Interviewer: Which surface of this gammaproteobacterial acyl-CoA thioester hydrolase does the nanobody cover?

The target is: MQNPIHQYDFRVYYEDTDAGGIVYYANYLKFLERARTEWLRSFGIEQHGLLEQNIGFVVKRVEMDYIAAAKFDDVLHVNTQIIELKRASMLFKQQIINSNNISLVSAQIRVACVDLKKMKPIAIPAFILGEISSVI

The starting binder is: EVQLVESGGGLVQPGGSLRLSCTASGMTSEVYIMGWYRQAPGNQRELAATIDSDGTTYYADSVKGRFTISRDKNTVYLQMNSLKPEDTAVYYCHLVIFDGDDEVLGYWGQGTQVTVSS

Backbone model:
């Protein structure tokens, strides 16, 4: 049984592209990050409240396949699925597809919970672990 | 095998109080998170309160100030005061523990009905 999949939708604008009208490869990381932010928000968890407590989620590892290009004015769908939940980290499977259901990017991203003041790993707050574990 | 047994639900008038309890058995971890979730008919299950093995608590805004979570060994309690009709729900005990690789393991109780009605 698969864990739930969250979808985040957006349109590609000029600022996301290079001179050829194609999304600059590094900007896909920004799209994936926005999707993970909205995934967390879907549990009622807002990162600005966590930042006030010096708690953040930082990317530890990215594995990404660039399958096909996204272009200016495309509507993209970012699918986000947690595939591993640990005490201090999460592993996400994320996919970007276009409006024609063509896969553009496939990624696995490990995110660690950190104390932002000390820049040291910490356990994910208990209520966050509880909320996430309640649906997987 | 981990098992959770809830008790303490029932029928109460608005403004009344109830105390829920949940006893966990079969746990092999000293590090854990226990909590109470609730589900009213037609709604999604929502968090009410959590407490971890260090005693750190969290409350949803809808219950803050009225509900108090506490623990004694393997038992977690939810003291519910100033109950309102909107608190009517099945209340589920939830346990999170971790295996040797820090993977999260989650367990649910069967639920206990709380009804607030005049």
């Amino acid at each position: 049984m698969q864990n739930p999949i969250h979808q985040y939708d957006f349109r590609v604008y000029y600022e996301d592209t290079d001179a050829g009208g194609i999304v600059y490869y590094a900007n896909y990381l920004k799209f994936l990050e926005r999707a993970r932010t909205e995934w967390l928000r879907s549990f009622g968890i807002e990162q600005h409240g966590l930042l006030e407590q010096n708690i953040g989620f930082v990317v530890k590892r990215v594995e990404m396949d660039y399958i096909a290009a996204a272009k200016f004015d495309d509507v993209l769908h970012v699918n986000t699925q947690i595939i591993e939940l640990k005490r201090a980290s999460m592993l996400f499977k994320q996919q970007i597809i276009n409006s024609n259901n063509i896969s553009l990017v496939s990624a696995q991203i490990r995110v660690a919970c950190v104390d932002l003041k000390k820049m040291k790993p910490i356990a994910i707050p208990a209520f966050i672990l509880g909320e996430i574990s309640s649906v997987i | 095998e981990v098992q959770l047994v809830e008790s303490g639900g029932g029928l109460v008038q608005p403004g009344g109080s109830l105390r829920l309890s949940c006893t966990a058995s079969g746990m092999t971890s000293e590090v854990y998170i226990m909590g109470w979730y609730r589900q009213a008919p037609g709604n999604q299950r929502e968090l009410a309160a959590t407490i971890d093995s260090d005693g750190t608590t969290y409350y949803a805004d809808s219950v803050k100030g009225r509900f108090t979570i506490s623990r004694d060994k393997n038992t977690v309690y939810l003291q519910m005061n100033s109950l309102k009709p909107e608190d009517t729900a099945v209340y589920y005990c939830h346990l999170v523990i971790f295996d040797g690789d820090d993977e999260v393991l989650g367990y649910w109780g069967q639920g206990t009905q709380v009804t607030v009605s005049s």

Designer: It covers the target's strand from Glu84 to Lys86, the adjoining loop residue Arg87, and a helical stretch from Ala126 to Ser134. Numbering is sequential along each chain, not by an antibody scheme. Every structure and binding outcome here is computed, with nothing measured.

Interviewer: What does Y58W+V104L do in the first round?

Designer: Binder Tyr58 rests on target Phe127, while binder Val104 touches Leu85 and Lys86 and pairs backbones with Leu85. Predicted affinity decreases sharply. No reliable pose emerges, so crowding by either larger side chain is only a guess.

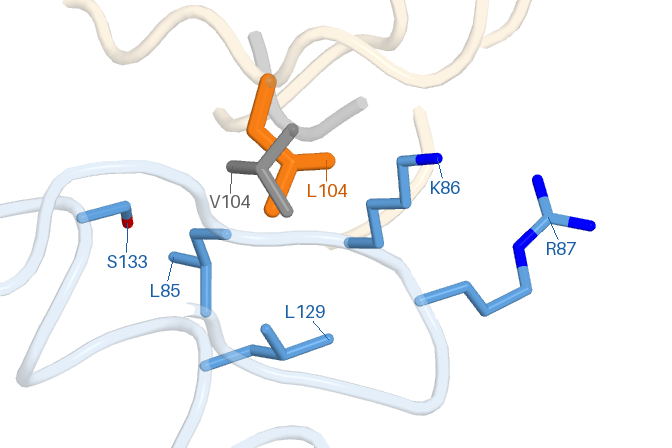
V104L near target Leu85 and Lys86, with the old side chain gray, the new one orange and target residues blue. Dashes in these pictures mark polar contacts in a single prediction; the text follows the consensus of the predictions, so the two can differ.

Interviewer: And D101E+V104A?

Designer: Binder Asp101 grazes target Lys86, and Val104 lies along the strand. Predicted binding is essentially unchanged, so the start remains the current lead. Ala104 keeps the Leu85 pairing but leaves Lys86, which now hydrogen-bonds to Glu101's backbone. Binder Asp102 gains a salt bridge to Arg87. Gains and losses may cancel.

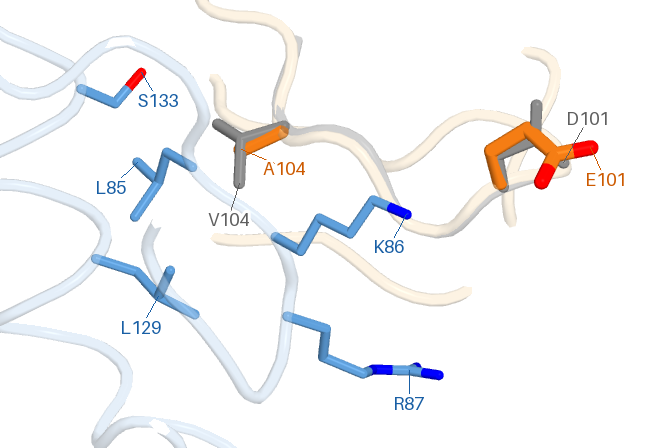
D101E+V104A beside target Leu85, Lys86 and Arg87.

Interviewer: How about E103D+V104I?

Designer: Binder Glu103 sits near the similarly charged target Glu84, next to Val104's pairing with Leu85. Predicted binding is much weaker, with no dependable pose. Leucine and isoleucine at 104 both accompany large losses, suggesting limited room, though neither comes alone.

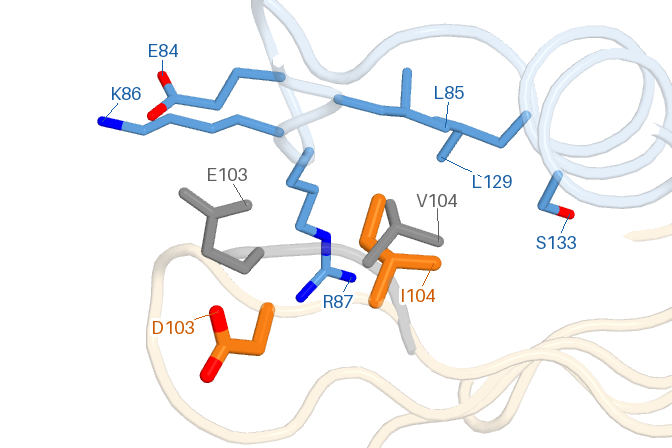
E103D+V104I along target Glu84 to Arg87.

Interviewer: What happens with V96T+V104A?

Designer: Binder Val96 only brushes target Gly130 and Ser133, while Val104 contacts Leu85 and Lys86. Predicted affinity increases, making this the current lead. Thr96 sits against Ser133 and hydrogen-bonds to it, and Ala104 preserves the backbone pairing. Threonine offers a hydroxyl in a valine-like shape, which plausibly suits a serine neighbour, although its effect is not isolated.

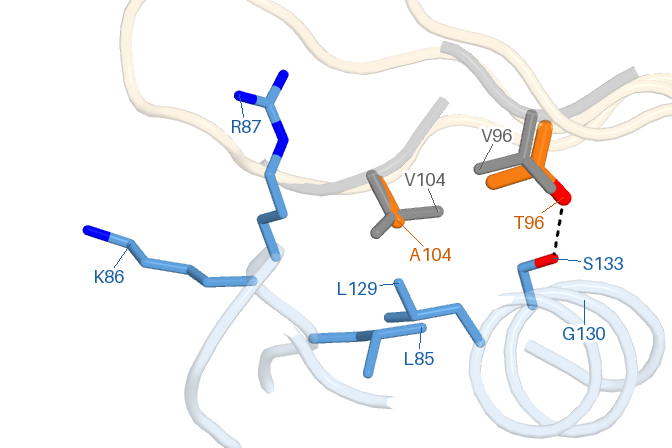
V96T+V104A with target Leu85, Gly130 and Ser133.

Interviewer: And Y58H alone?

Designer: Binder Tyr58, in CDR2, leans on target Phe127. The edit is predicted to improve binding and is carried forward. His58 touches the same residue, so the contacts don't explain the gain; perhaps the smaller ring fits more comfortably.

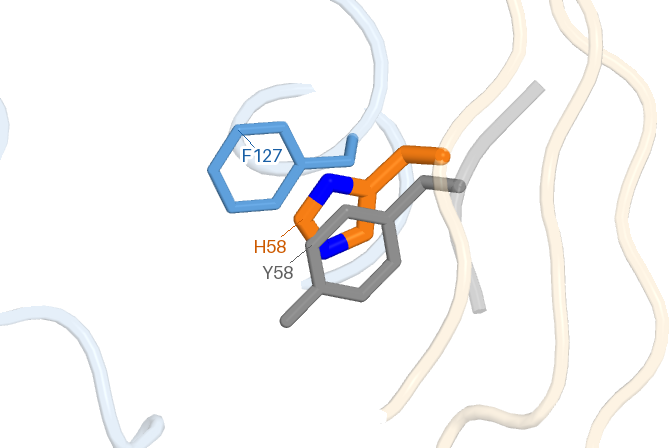
Y58H beside target Phe127.

Interviewer: What does D102Y do?

Designer: In the current lead, Asp102 lies against target Arg87, with both a backbone-to-backbone hydrogen bond and a salt bridge. Predicted affinity decreases steeply, and the binder cannot be placed reliably. Tyrosine removes the charge complementing arginine and adds bulk, and either could unsettle this part of CDR3.

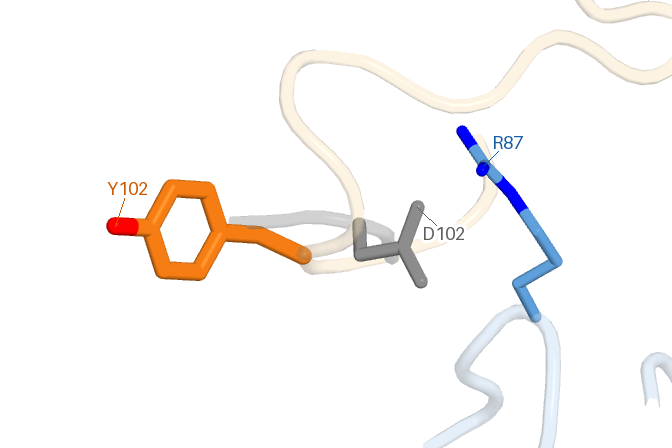
D102Y beside target Arg87.

Interviewer: How does D101V+G106S fare?

Designer: Binder Asp101 now hydrogen-bonds through its backbone to target Lys86, and Gly106 has no consistent contact. Predicted affinity holds about level, and neither edit is kept. Val101 retains the bond, which needs no particular side chain. Ser106 touches Ser133 and bonds to its backbone, while binder Asp102 trades its backbone pairing for a side-chain bond to Arg87's backbone. These changes may offset each other.

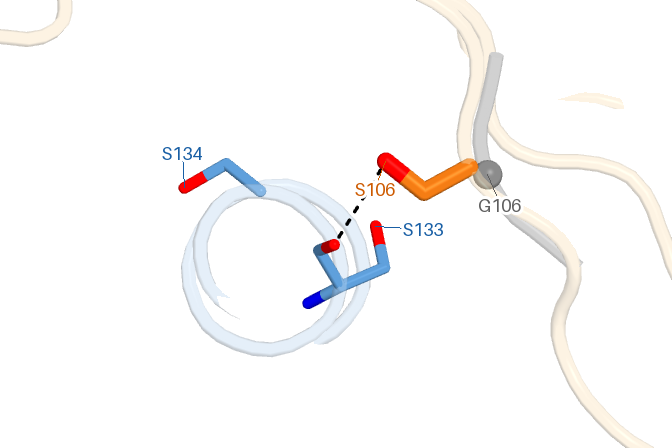
G106S near target Ser133 and Ser134.

Interviewer: What about I33F+H58L?

Designer: Binder Ile33 covers target Ala126 and Leu129, and His58 meets Phe127. Predicted binding is far weaker. Leu58 still meets Phe127 and Phe33 additionally reaches Gly130, but the binder shifts. Its Tyr32 engages Ile124, Ala126 and Leu129, while its Val31 leaves Arg87 and its His94 leaves Ser133 and Ser134. The shift, the loss of histidine at 58, or both could be responsible.

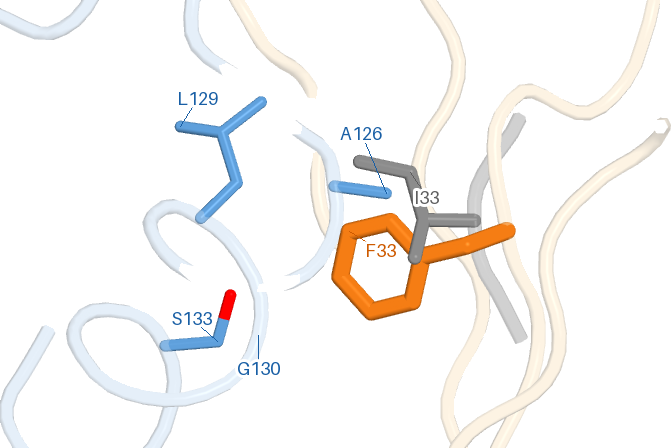
I33F with target Ala126, Leu129 and Gly130.

Interviewer: And D102I+G106M?

Designer: Binder Asp102 holds target Arg87, whereas Gly106 has no regular partner. The pair is predicted to impair binding severely, leaving no trustworthy pose. Losing the salt bridge is a plausible cause, as with D102Y, though methionine's bulk may contribute.

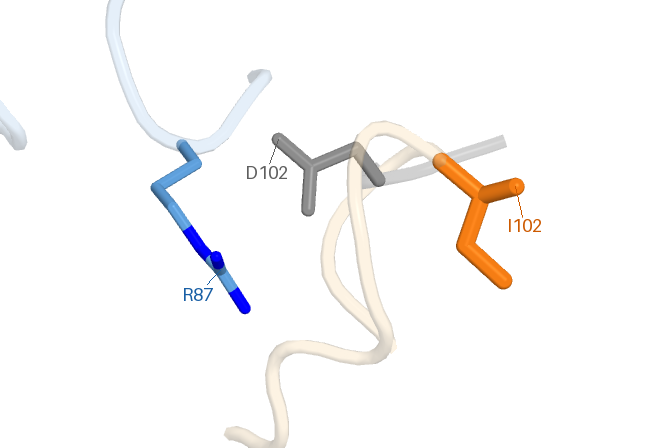
D102I next to target Arg87.

Interviewer: What comes of F98I+D102K?

Designer: Binder Phe98 spans target Arg87 and Leu129, and Asp102 pairs with that arginine. Predicted affinity decreases. Ile98 keeps both partners, but Lys102 merely skims Lys86, and binder Val31 loses Arg87. A positive side chain probably suits this positive patch poorly, although the contacts don't explain why the loss is milder than with tyrosine.

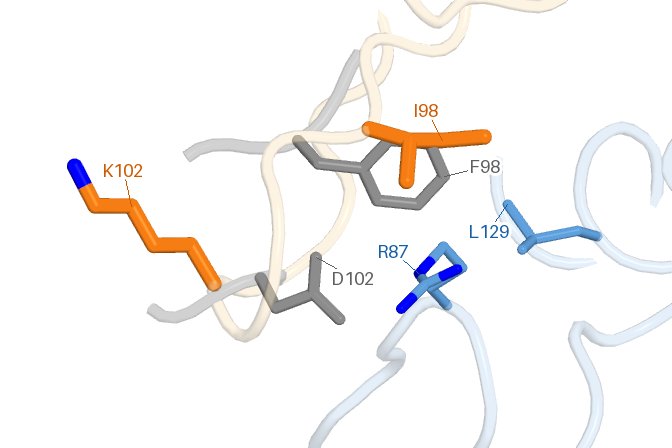
F98I+D102K with target Arg87 and Leu129.

Interviewer: How does the round with I33F+D52A go?

Designer: Binder Ile33 and Asp52 both touch target Ala126, and Ile33 also touches Leu129. Predicted binding stays about the same, so the current lead stands. The binder shifts again, with Phe33 reaching Gly130, Tyr32 making the same new contacts and Ala52 hardly meeting Ala126. Its Val31 loses Arg87, His94 loses Ser134, and Thr96 loses its hydrogen bond. Phenylalanine thus seems tolerable in this combination, exchanging some contacts for others.

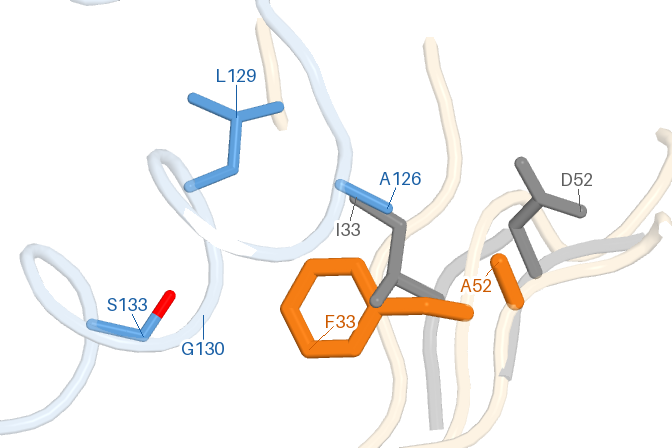
I33F+D52A near target Ala126, Leu129 and Gly130.

Interviewer: And D52G+D101W?

Designer: Binder Asp52 rests on target Ala126, and Asp101's backbone bonds to Lys86. There is a large decrease in predicted affinity, and the pose becomes uncertain. Glycine might loosen CDR2, or tryptophan might distort CDR3.

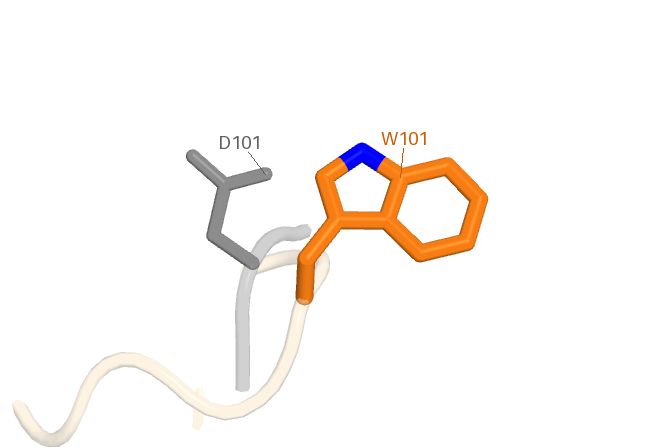
D101W laid onto the earlier design's pose, with no target residue close enough to draw.

Interviewer: What about I33F+D101W?

Designer: Binder Ile33 sits on target Ala126 and Leu129, with Asp101 at Lys86. Predicted binding is much weaker, again without a credible pose. Both designs with Trp101 fare badly whereas Phe33 can be tolerated, which casts suspicion on tryptophan without proving the case.

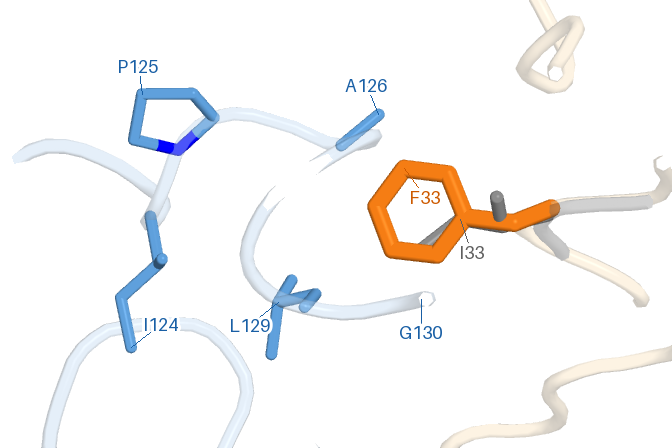
I33F laid onto the earlier design's pose, near target Ala126, Leu129 and Gly130.

Interviewer: What does F98N+E103N change?

Designer: Binder Phe98 contacts target Arg87 and Leu129, and Glu103 lies against Glu84 despite their shared charge. Together the edits are predicted to impair binding. Asn98 keeps only Arg87, and Asn103 hydrogen-bonds to Lys86. Binder Tyr32 and Ala104 pick up Leu129, Tyr32 replaces Val31 on Arg87, and Thr96 packs less closely on Ser133. Losing aromatic cover over Leu129 may outweigh any relief from repulsion.

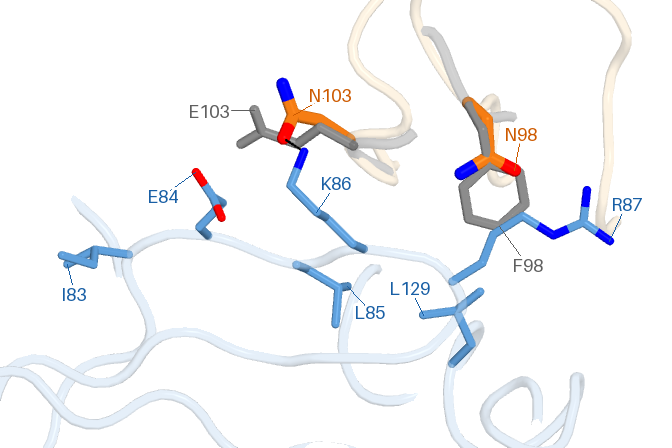
F98N+E103N with target Glu84, Lys86, Arg87 and Leu129.

Interviewer: And T96S+D101L?

Designer: Binder Thr96 touches and hydrogen-bonds to target Ser133, while Asp101's backbone bonds to Lys86. Predicted affinity decreases greatly, with no settled pose to inspect. Serine lacks threonine's methyl group and leucine may alter the loop, but their effects cannot be separated.

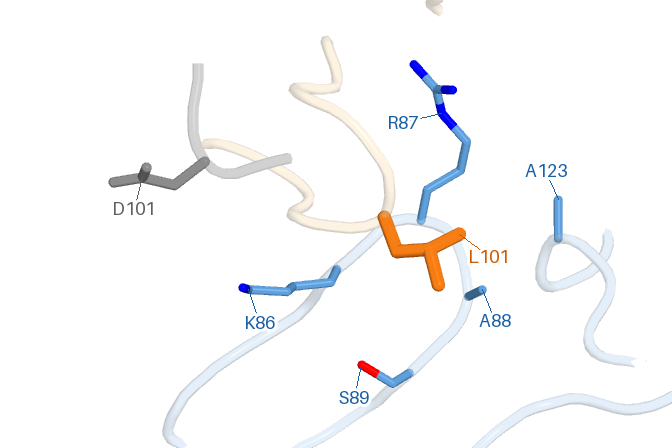
D101L laid onto the earlier design's pose, near target Lys86, Arg87 and Ala88.

Interviewer: How about V31R+E103Y?

Designer: Binder Val31 touches target Arg87, and Glu103 faces Glu84. Predicted binding is stronger, and this becomes the current lead. Tyr103 hydrogen-bonds to Glu84 and lies against both it and Lys86, plausibly turning repulsion into attraction. Arg31 keeps the Arg87 contact despite bringing two positive charges together. Neither edit is tried alone, so the gain belongs to the pair.

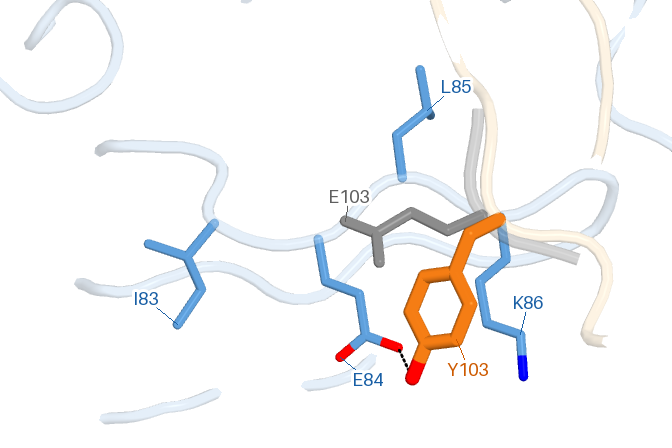
E103Y beside target Glu84 and Lys86.

Interviewer: Which design comes out best overall?

Designer: The one carrying V31R+Y58H+V96T+E103Y+V104A, with far stronger predicted binding than the start and a confidently modelled interface: EVQLVESGGGLVQPGGSLRLSCTASGMTSERYIMGWYRQAPGNQRELAATIDSDGTTHYADSVKGRFTISRDKNTVYLQMNSLKPEDTAVYYCHLTIFDGDDYALGYWGQGTQVTVSS

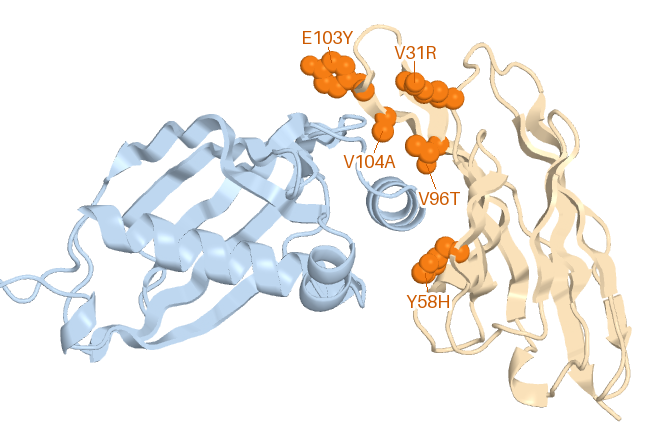
The whole final complex, with the target pale blue, the binder pale orange and side chains that differ from the start as orange spheres.

Interviewer: So what does this target want from a binder?

Designer: Along the strand and loop, the predictions favor CDR3 backbone pairing, from binder position 104 to target Leu85 and from 102 to Arg87. They favor aspartate at 102 for the salt bridge, a small side chain at 104, and a neutral hydrogen-bonding ring, tyrosine, at 103 opposite Glu84, together with arginine at 31.

On the helix, they favor hydrophobic cover of target Leu129 by binder Ile33 and Phe98, histidine at 58 against Phe127, and threonine at 96 beside Ser133. The binder's Tyr37, Leu47, His94 and Trp108 also contact the helix, but are never varied.

They argue against replacing Asp102. More tentatively, because those edits come in pairs, they also discourage leucine or isoleucine at 104, tryptophan or leucine at 101, and giving up the aromatic ring at 98.